Editing a nanobody against Dcm methylase

The starting design was a 116-residue nanobody (VHH), modelled against the DNA cytosine methyltransferase Dcm with all three CDRs and part of its framework touching the target. Every structure and outcome here is a computed prediction, untested by experiment. Numbering runs sequentially along each chain, without an antibody scheme.

Target: MTVTVVSLFDESGNMGRPWAERGAVVHCIDILNEFKIEEFPSGGKIIWHNRDLNNDGCLKGLAAVSRPDIIFGFPPCTDLAVSGAAHFASKRIKDANFQINAVSLARQVEKLGNLCGVPWFAENPVSVLASMWRAPDYRFHPFEYGGYLPENDVHPRWPEYIAPRDKYRKKTCLWTGNGFIMPPKKSVGDPGQDSAQHSKLGGKSAKTKQIRSETPRGFAIAVMEANYDQVASDS

Starting binder: QVQLVESGGGLVRTGGSLRLSCAASGSTSRILVMKWYRQAPGLQREWIATIFSGGGVVYASSVEGRFTGSRENEETVYLYLNNLEPEDTAVYYCEVDLEYDLDDYWGQGTQVTVSS

Predicted complex (target, then binder):
Amino acid sequence: MTVTVVSLFDESGNMGRPWAERGAVVHCIDILNEFKIEEFPSGGKIIWHNRDLNNDGCLKGLAAVSRPDIIFGFPPCTDLAVSGAAHFASKRIKDANFQINAVSLARQVEKLGNLCGVPWFAENPVSVLASMWRAPDYRFHPFEYGGYLPENDVHPRWPEYIAPRDKYRKKTCLWTGNGFIMPPKKSVGDPGQDSAQHSKLGGKSAKTKQIRSETPRGFAIAVMEANYDQVASDS
Amino acid sequence: QVQLVESGGGLVRTGGSLRLSCAASGSTSRILVMKWYRQAPGLQREWIATIFSGGGVVYASSVEGRFTGSRENEETVYLYLNNLEPEDTAVYYCEVDLEYDLDDYWGQGTQVTVSS
Repeated sequence: MTVTVVSLFDESGNMGRPWAERGAVVHCIDILNEFKIEEFPSGGKIIWHNRDLNNDGCLKGLAAVSRPDIIFGFPPCTDLAVSGAAHFASKRIKDANFQINAVSLARQVEKLGNLCGVPWFAENPVSVLASMWRAPDYRFHPFEYGGYLPENDVHPRWPEYIAPRDKYRKKTCLWTGNGFIMPPKKSVGDPGQDSAQHSKLGGKSAKTKQIRSETPRGFAIAVMEANYDQVASDS
Repeated sequence: QVQLVESGGGLVRTGGSLRLSCAASGSTSRILVMKWYRQAPGLQREWIATIFSGGGVVYASSVEGRFTGSRENEETVYLYLNNLEPEDTAVYYCEVDLEYDLDDYWGQGTQVTVSS
């Protein structure tokens, strides 16, 4: 009856928020989270959990307790993404398996999806996942889903850094499974290279990482609209 | 529209070496990744190496230690093939991922033939 969403490696809660607004229970799992609950007028909620997903036994427990109807994941890209590639050789000298381990961590999303038998996706930027795992099923930019946000949109947390209606470029890759429905686009138009709110950020601070990893809100709404009815009927 | 030209293939004896190159042109956005694949007759295409704009390289286990990827500049990469064996006989392809363009681009390939 109540739809349950599990969102792995998720600090923002942005992907699950449209689901919670529609009455779903959303579990956001990340080693950096502090436990908290946000309740919604719909009766839905977002629950943030502090959990380390490096343990396969944890996945069986998570599946049994949460019984998710759909799973999302935003696996860490530090050891996988282009932005860190200059350091791969030195990291490999210290630990020959560091990228195999990082790919295995990203594949926890697939493992949980298959264990539960529900739709899932894993999201990453351009990274070694396309080489060491498999080609992504979809690629997109946030601006291609900006039309799901109102015309007078203002980013609720980072208005100085993130353009209204997600009108920015960020090549984003998805690996999907078990009948996940890729939403139709509602593009607000390609902003070109001048979509530079993210480029105003310098350094390696926790704030910079949070802003750069912010899940696009238009895409989050699109995903919920495309998948909710099928997921709700199957639960 | 990105165009890719591979070169440097040829016939070589077992234990020999070759240097393959891939040159990209016409890119409208930054090239993030240049990849090497190969396809032997009757087999599926096999990923070999990925060369990132920042200079990092990742290799498939089948070629690690024998093949070396390097990047000359944003648009040109090399693949050094050492200690070649007959099973390395294949057409070698280059592919690129661009920073903003969502499509992947492939070259025409260069033939490597290793004789015993």

The binder covered two patches. On the mostly hydrophobic one, its CDR1 Leu32 lay against target Val82 and Val126, while CDR2 Phe52 and Val58 and framework Trp47 met a largely helical surface including Phe88, Val128 and Met132. Binder Thr50 hydrogen-bonded to target Ser131. On the more basic patch, CDR3 ran along the target's Arg139, Phe140, His141, Arg169 and Lys171. Each candidate was built on, and compared with, the best design so far, called the incumbent.

With Tyr100Arg in place, the target was predicted to be engaged far worse than by the incumbent, here the starting design. In CDR3, Tyr100 had rested against target His141 and Arg169, with a backbone hydrogen bond to His141. The arginine version could not be placed confidently, so it had no reliable contacts to compare. Losing the ring and adding positive charge beside Arg169 may both have hurt.

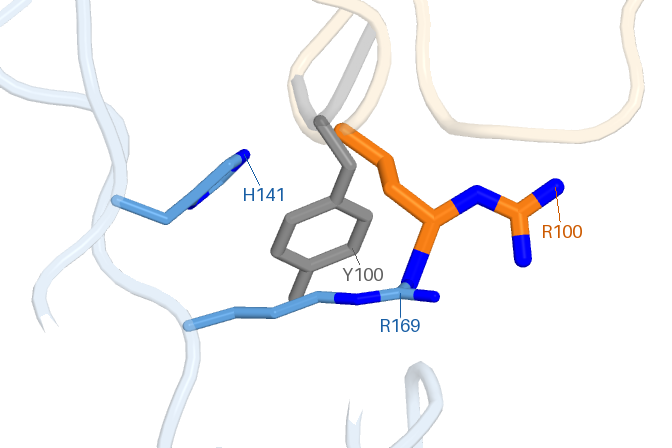
Tyr100Arg near target His141 and Arg169, with the old side chain in gray, the new one in orange and target residues in blue. The close-ups each come from a single predicted structure, whose polar contacts are dashed; the description keeps to bonds found in a majority of the models.

The next candidate was Tyr100Asp, and predicted binding deteriorated versus the incumbent. Its pose was also uncertain, though the setback was smaller than with arginine. A negative charge might suit the neighborhood of target Arg169 better, but aspartate is short and offers no flat face to His141. Since both charges lost, the tyrosine ring itself probably mattered.

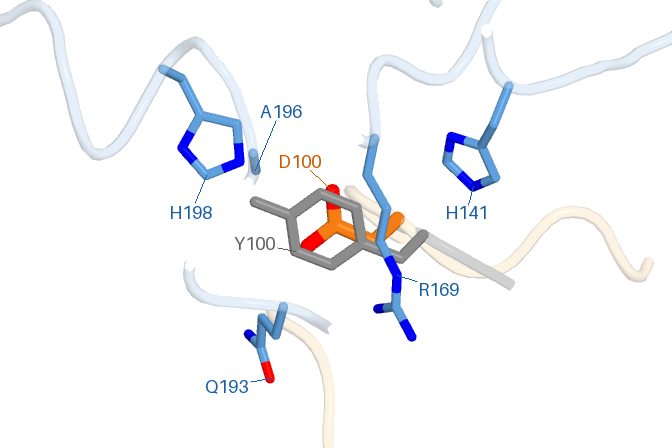
Tyr100Asp with target His141, Arg169, Gln193, Ala196 and His198.

Grafting Glu99Asp and Tyr100Lys onto the incumbent greatly loosened its predicted grip. Binder Glu99 had only grazed target Lys171, whereas Tyr100 had lain firmly on His141 and Arg169. No dependable pose emerged. The result fitted the earlier losses at position 100, although the shorter acid at 99 may have contributed.

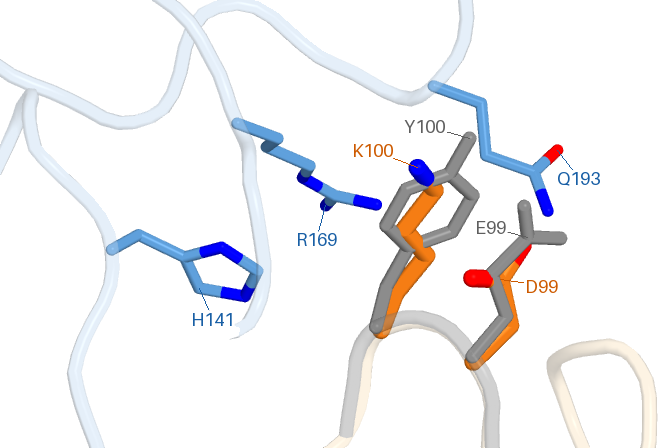
Glu99Asp and Tyr100Lys with target His141, Arg169 and Gln193.

Predicted binding after Val58Met improved. In CDR2, valine had touched target Phe88 and Met132; methionine kept Met132 and exchanged Phe88 for Val128. Elsewhere, binder Val33 gained contact with target Val82 and binder Asp97 with target Val126, while the framework's Trp47 lost touch with Met132. A longer, flexible nonpolar side chain may have let the binder settle more comfortably on this patch. The candidate became the incumbent.

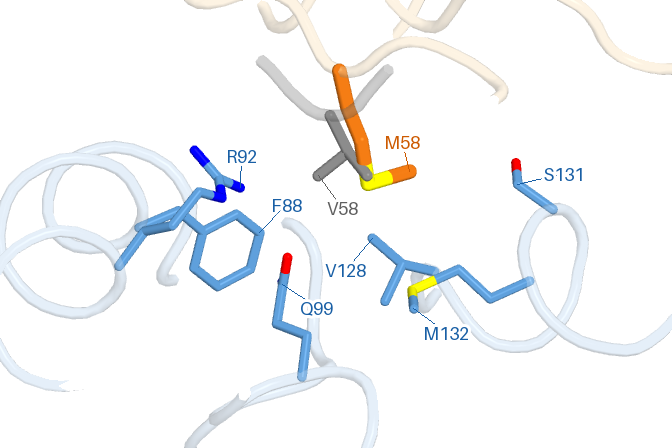
Val58Met with target Phe88, Arg92, Gln99, Val128, Ser131 and Met132.

Thr50Gln and Leu102Glu, placed together in the incumbent, appeared highly unfavorable to predicted binding. Binder Thr50 had supplied the hydrogen bond to target Ser131, and Leu102 had nestled among target Arg139, Phe140, His141 and Lys171. The model found no convincing placement for the variant. Glutamate might look attractive among basic residues, but arginine and lysine also have long hydrocarbon stems that a leucine can cover. Glutamine, meanwhile, may have been too long for the bond to Ser131. Either edit could have caused the loss.

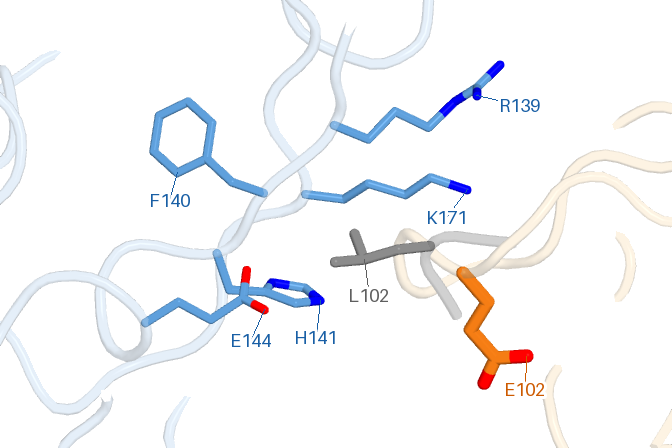
Leu102Glu, laid onto the earlier design's pose, with target Arg139, Phe140, His141, Glu144 and Lys171.

Put simply, Phe52Lys was predicted to make the binder stick far less tightly. The CDR2 phenylalanine had sat among target Val82, Ala85, Phe88 and Val128, all of them nonpolar. With lysine there, the binding mode became uncertain. The likely reason was that a broad hydrophobic ring had given way to a thin chain whose charged tip is costly to take out of water.

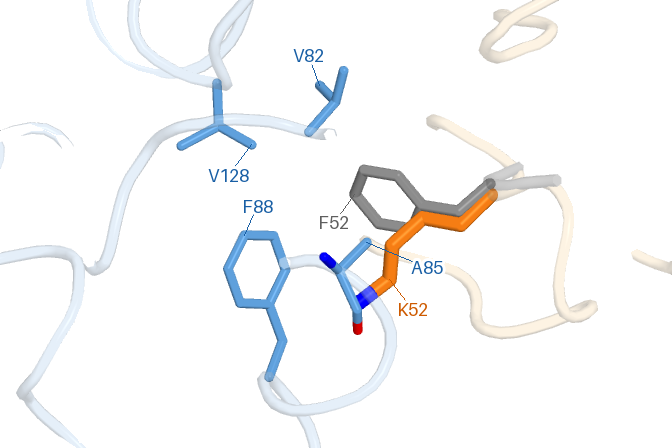
Phe52Lys, laid onto the earlier design's pose, with target Val82, Ala85, Phe88 and Val128.

With Leu98Val and Asp101Ser in place, the modelled binder engaged the target worse than the incumbent did. Both CDR3 positions had hydrogen-bonded to target Lys171 through their backbones, and both still did. Binder Asp97 even gained a salt bridge to that lysine, so the contacts did not explain the decline. The original side chains may have helped shape the loop, but the two edits could not be judged separately.

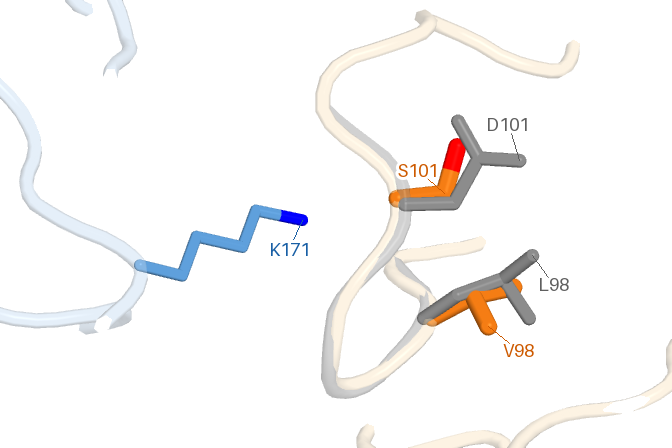
Leu98Val and Asp101Ser with target Lys171.

Next came Thr28Ile, and predicted binding held about steady versus the incumbent. This CDR1 position made no lasting contact with the target as either threonine or isoleucine, so the added hydrophobic surface apparently had nothing to cover. The edit was not kept.

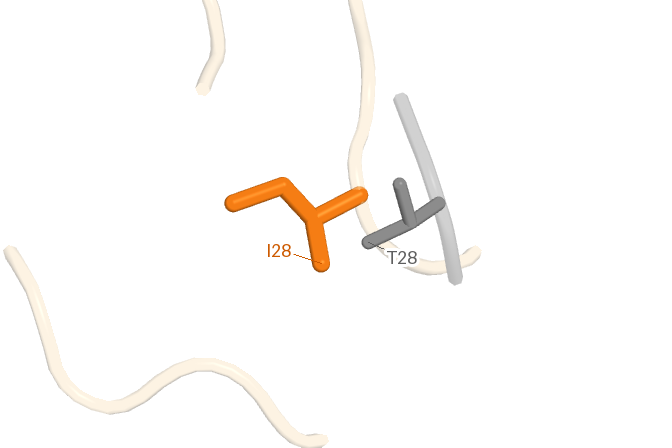
Thr28Ile, with no target residue close enough to be drawn.

Grafting Asp104Asn onto the incumbent improved its predicted grip. The CDR3 aspartate had formed a salt bridge with target Arg139, and asparagine made a hydrogen bond to the same residue. Giving up a salt bridge can sound like a poor trade, but a neutral amide of similar size generally pays less for shedding water. That may have been the advantage here, though the contacts alone did not establish it. The new incumbent carried Val58Met and Asp104Asn.

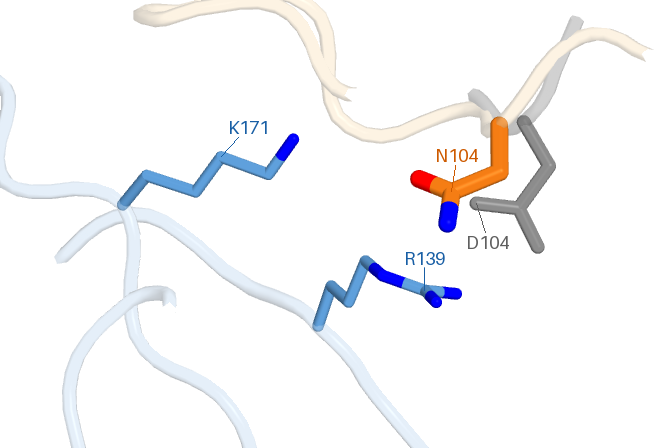
Asp104Asn with target Arg139 and Lys171.

Computed binding after Gly54Asn and Met58Ile improved. In CDR2, Gly54 had made no regular contact, while asparagine just brushed target Ala85 and Ala86. Isoleucine kept methionine's contacts with target Val128 and Met132, and binder Trp47 regained its contact with Met132. A more compact, less flexible side chain at 58 may have left room for the tryptophan, but neither edit was tried alone, so the credit belonged to the pair. Both joined Asp104Asn in the incumbent.

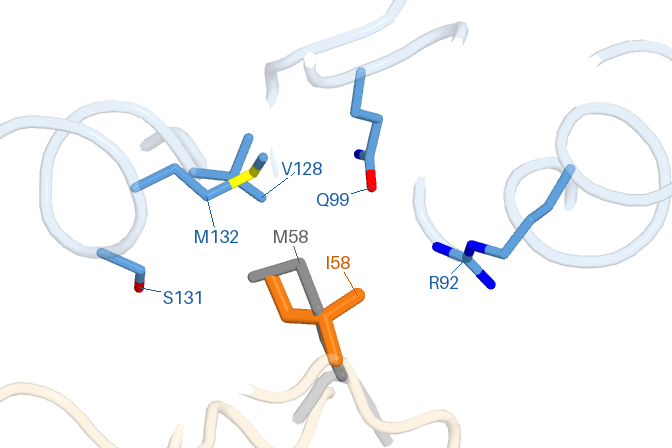
Met58Ile with target Arg92, Gln99, Val128, Ser131 and Met132.

It seemed that Phe52Ser and Ile58Asp, when placed in the incumbent, were very unfavorable to predicted binding. The two original side chains had together covered target Val82, Ala85, Phe88, Val128 and Met132. Their replacements yielded no trustworthy pose. Serine would leave much of that surface uncovered, and aspartate would press a charge against it, so either could account for the result.

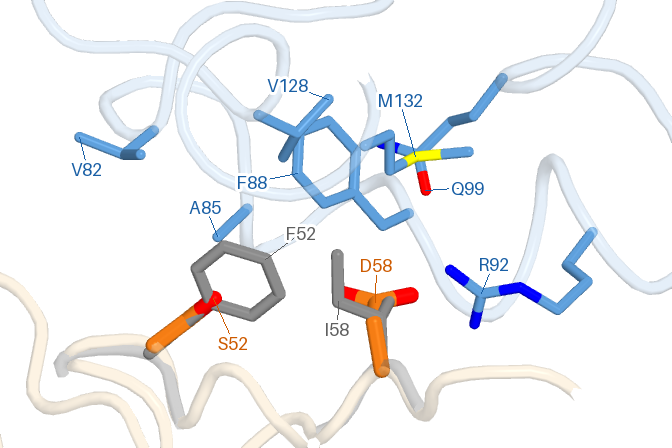
Phe52Ser and Ile58Asp, laid onto the earlier design's pose, with target Val82, Ala85, Phe88, Arg92, Gln99, Val128 and Met132.

In short, Phe52Ile and Glu99Gln made the modelled binder stick far less tightly. Isoleucine still touched target Val82, Ala85 and Phe88 but no longer reached Val128, and glutamine skimmed target Lys171 just as glutamate had. Binder Asn54 settled more firmly against target Ala85 and Ala86. However, binder Asp97 lost target Val126, and Asn104 lost its hydrogen bond to Arg139. This suggested that hydrophobicity alone was not enough at 52, and that the ring's reach helped seat the whole binder. A contribution from the lost charge at 99 could not be excluded.

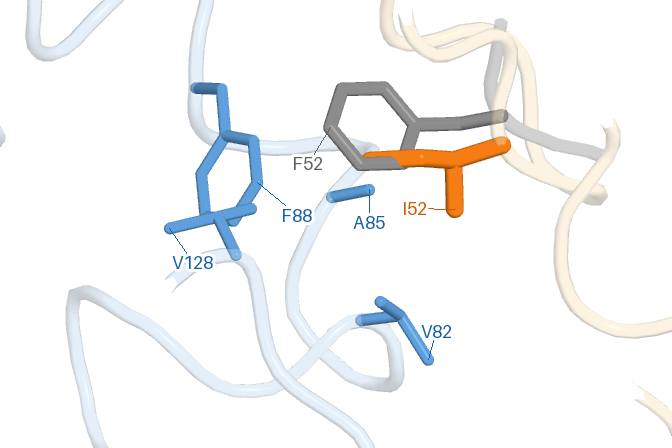
Phe52Ile with target Val82, Ala85, Phe88 and Val128.

With Ile58Tyr and Asn104Tyr in place, the target was predicted to be engaged far worse than by the incumbent. Binder Ile58 had fitted against target Val128 and Met132, and Asn104 had both leaned on and hydrogen-bonded to target Arg139. The variant could not be positioned with confidence. A bulky ring might have crowded either site, and this candidate could not show which.

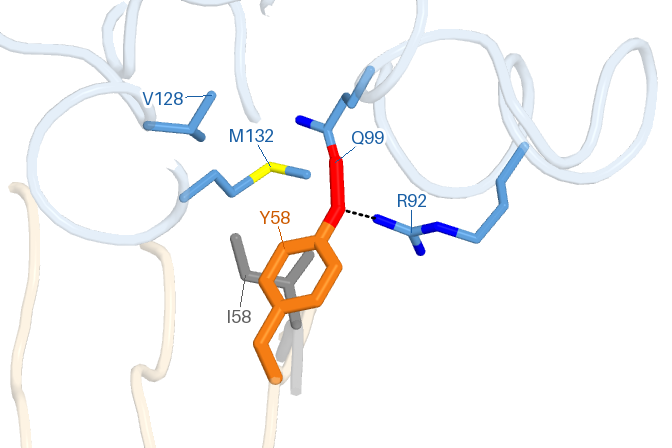
Ile58Tyr with target Arg92, Gln99, Val128 and Met132.

Ile58Tyr was then tried alone, and predicted binding deteriorated sharply versus the incumbent. Isoleucine's fit against target Val128 and Met132 again gave way to an unreliable pose. This edit was therefore sufficient for a large loss, leaving the effect of Asn104Tyr unknown. Since valine, methionine and isoleucine had all been accommodated, the rigid, hydroxyl-tipped ring was probably too large or the wrong shape for the space.

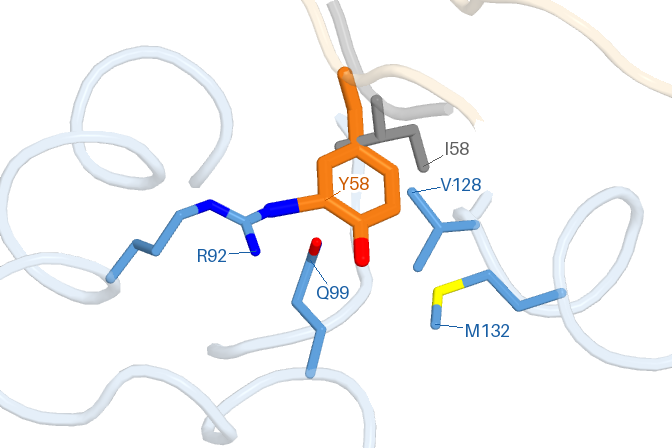
Ile58Tyr as a single edit, with target Arg92, Gln99, Val128 and Met132.

The best design overall carried Gly54Asn, Val58Ile (by way of methionine) and Asp104Asn. It was predicted to bind far better than the start, with a confidently modelled interface.

Final binder: QVQLVESGGGLVRTGGSLRLSCAASGSTSRILVMKWYRQAPGLQREWIATIFSNGGVIYASSVEGRFTGSRENEETVYLYLNNLEPEDTAVYYCEVDLEYDLDNYWGQGTQVTVSS

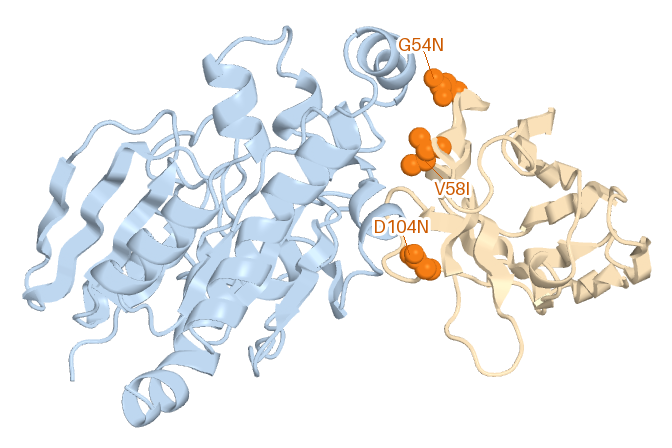
The final complex, with the target in pale blue, the binder in pale orange and the side chains that differ from the start as orange spheres.

On the hydrophobic patch, the predictions favored a binder with phenylalanine at 52, spanning target Val82, Ala85, Phe88 and Val128, and a medium-sized nonpolar side chain at 58 against Val128 and Met132. Isoleucine did best at 58, in the company of Asn54. Binder Leu32, Val33, Trp47 and Asp97 completed this packing, and Thr50 bonded to target Ser131, although none of these was edited alone.

On the basic patch, the predictions favored tyrosine at binder position 100 against target His141 and Arg169, and neutral asparagine over aspartate at 104 beside Arg139. The best design also kept Leu102 among target Arg139, Phe140, His141 and Lys171, along with Leu98 and Asp101, whose backbones held Lys171. They argued against charged replacements at 52 or 100 and against tyrosine at 58. With less certainty, because the edits came in pairs, they also disfavored smaller side chains at 52 and acids at 58 or 102. Even beside this target's positive charges, well-fitted packing and hydrogen bonds appeared to count for more than added negative charge.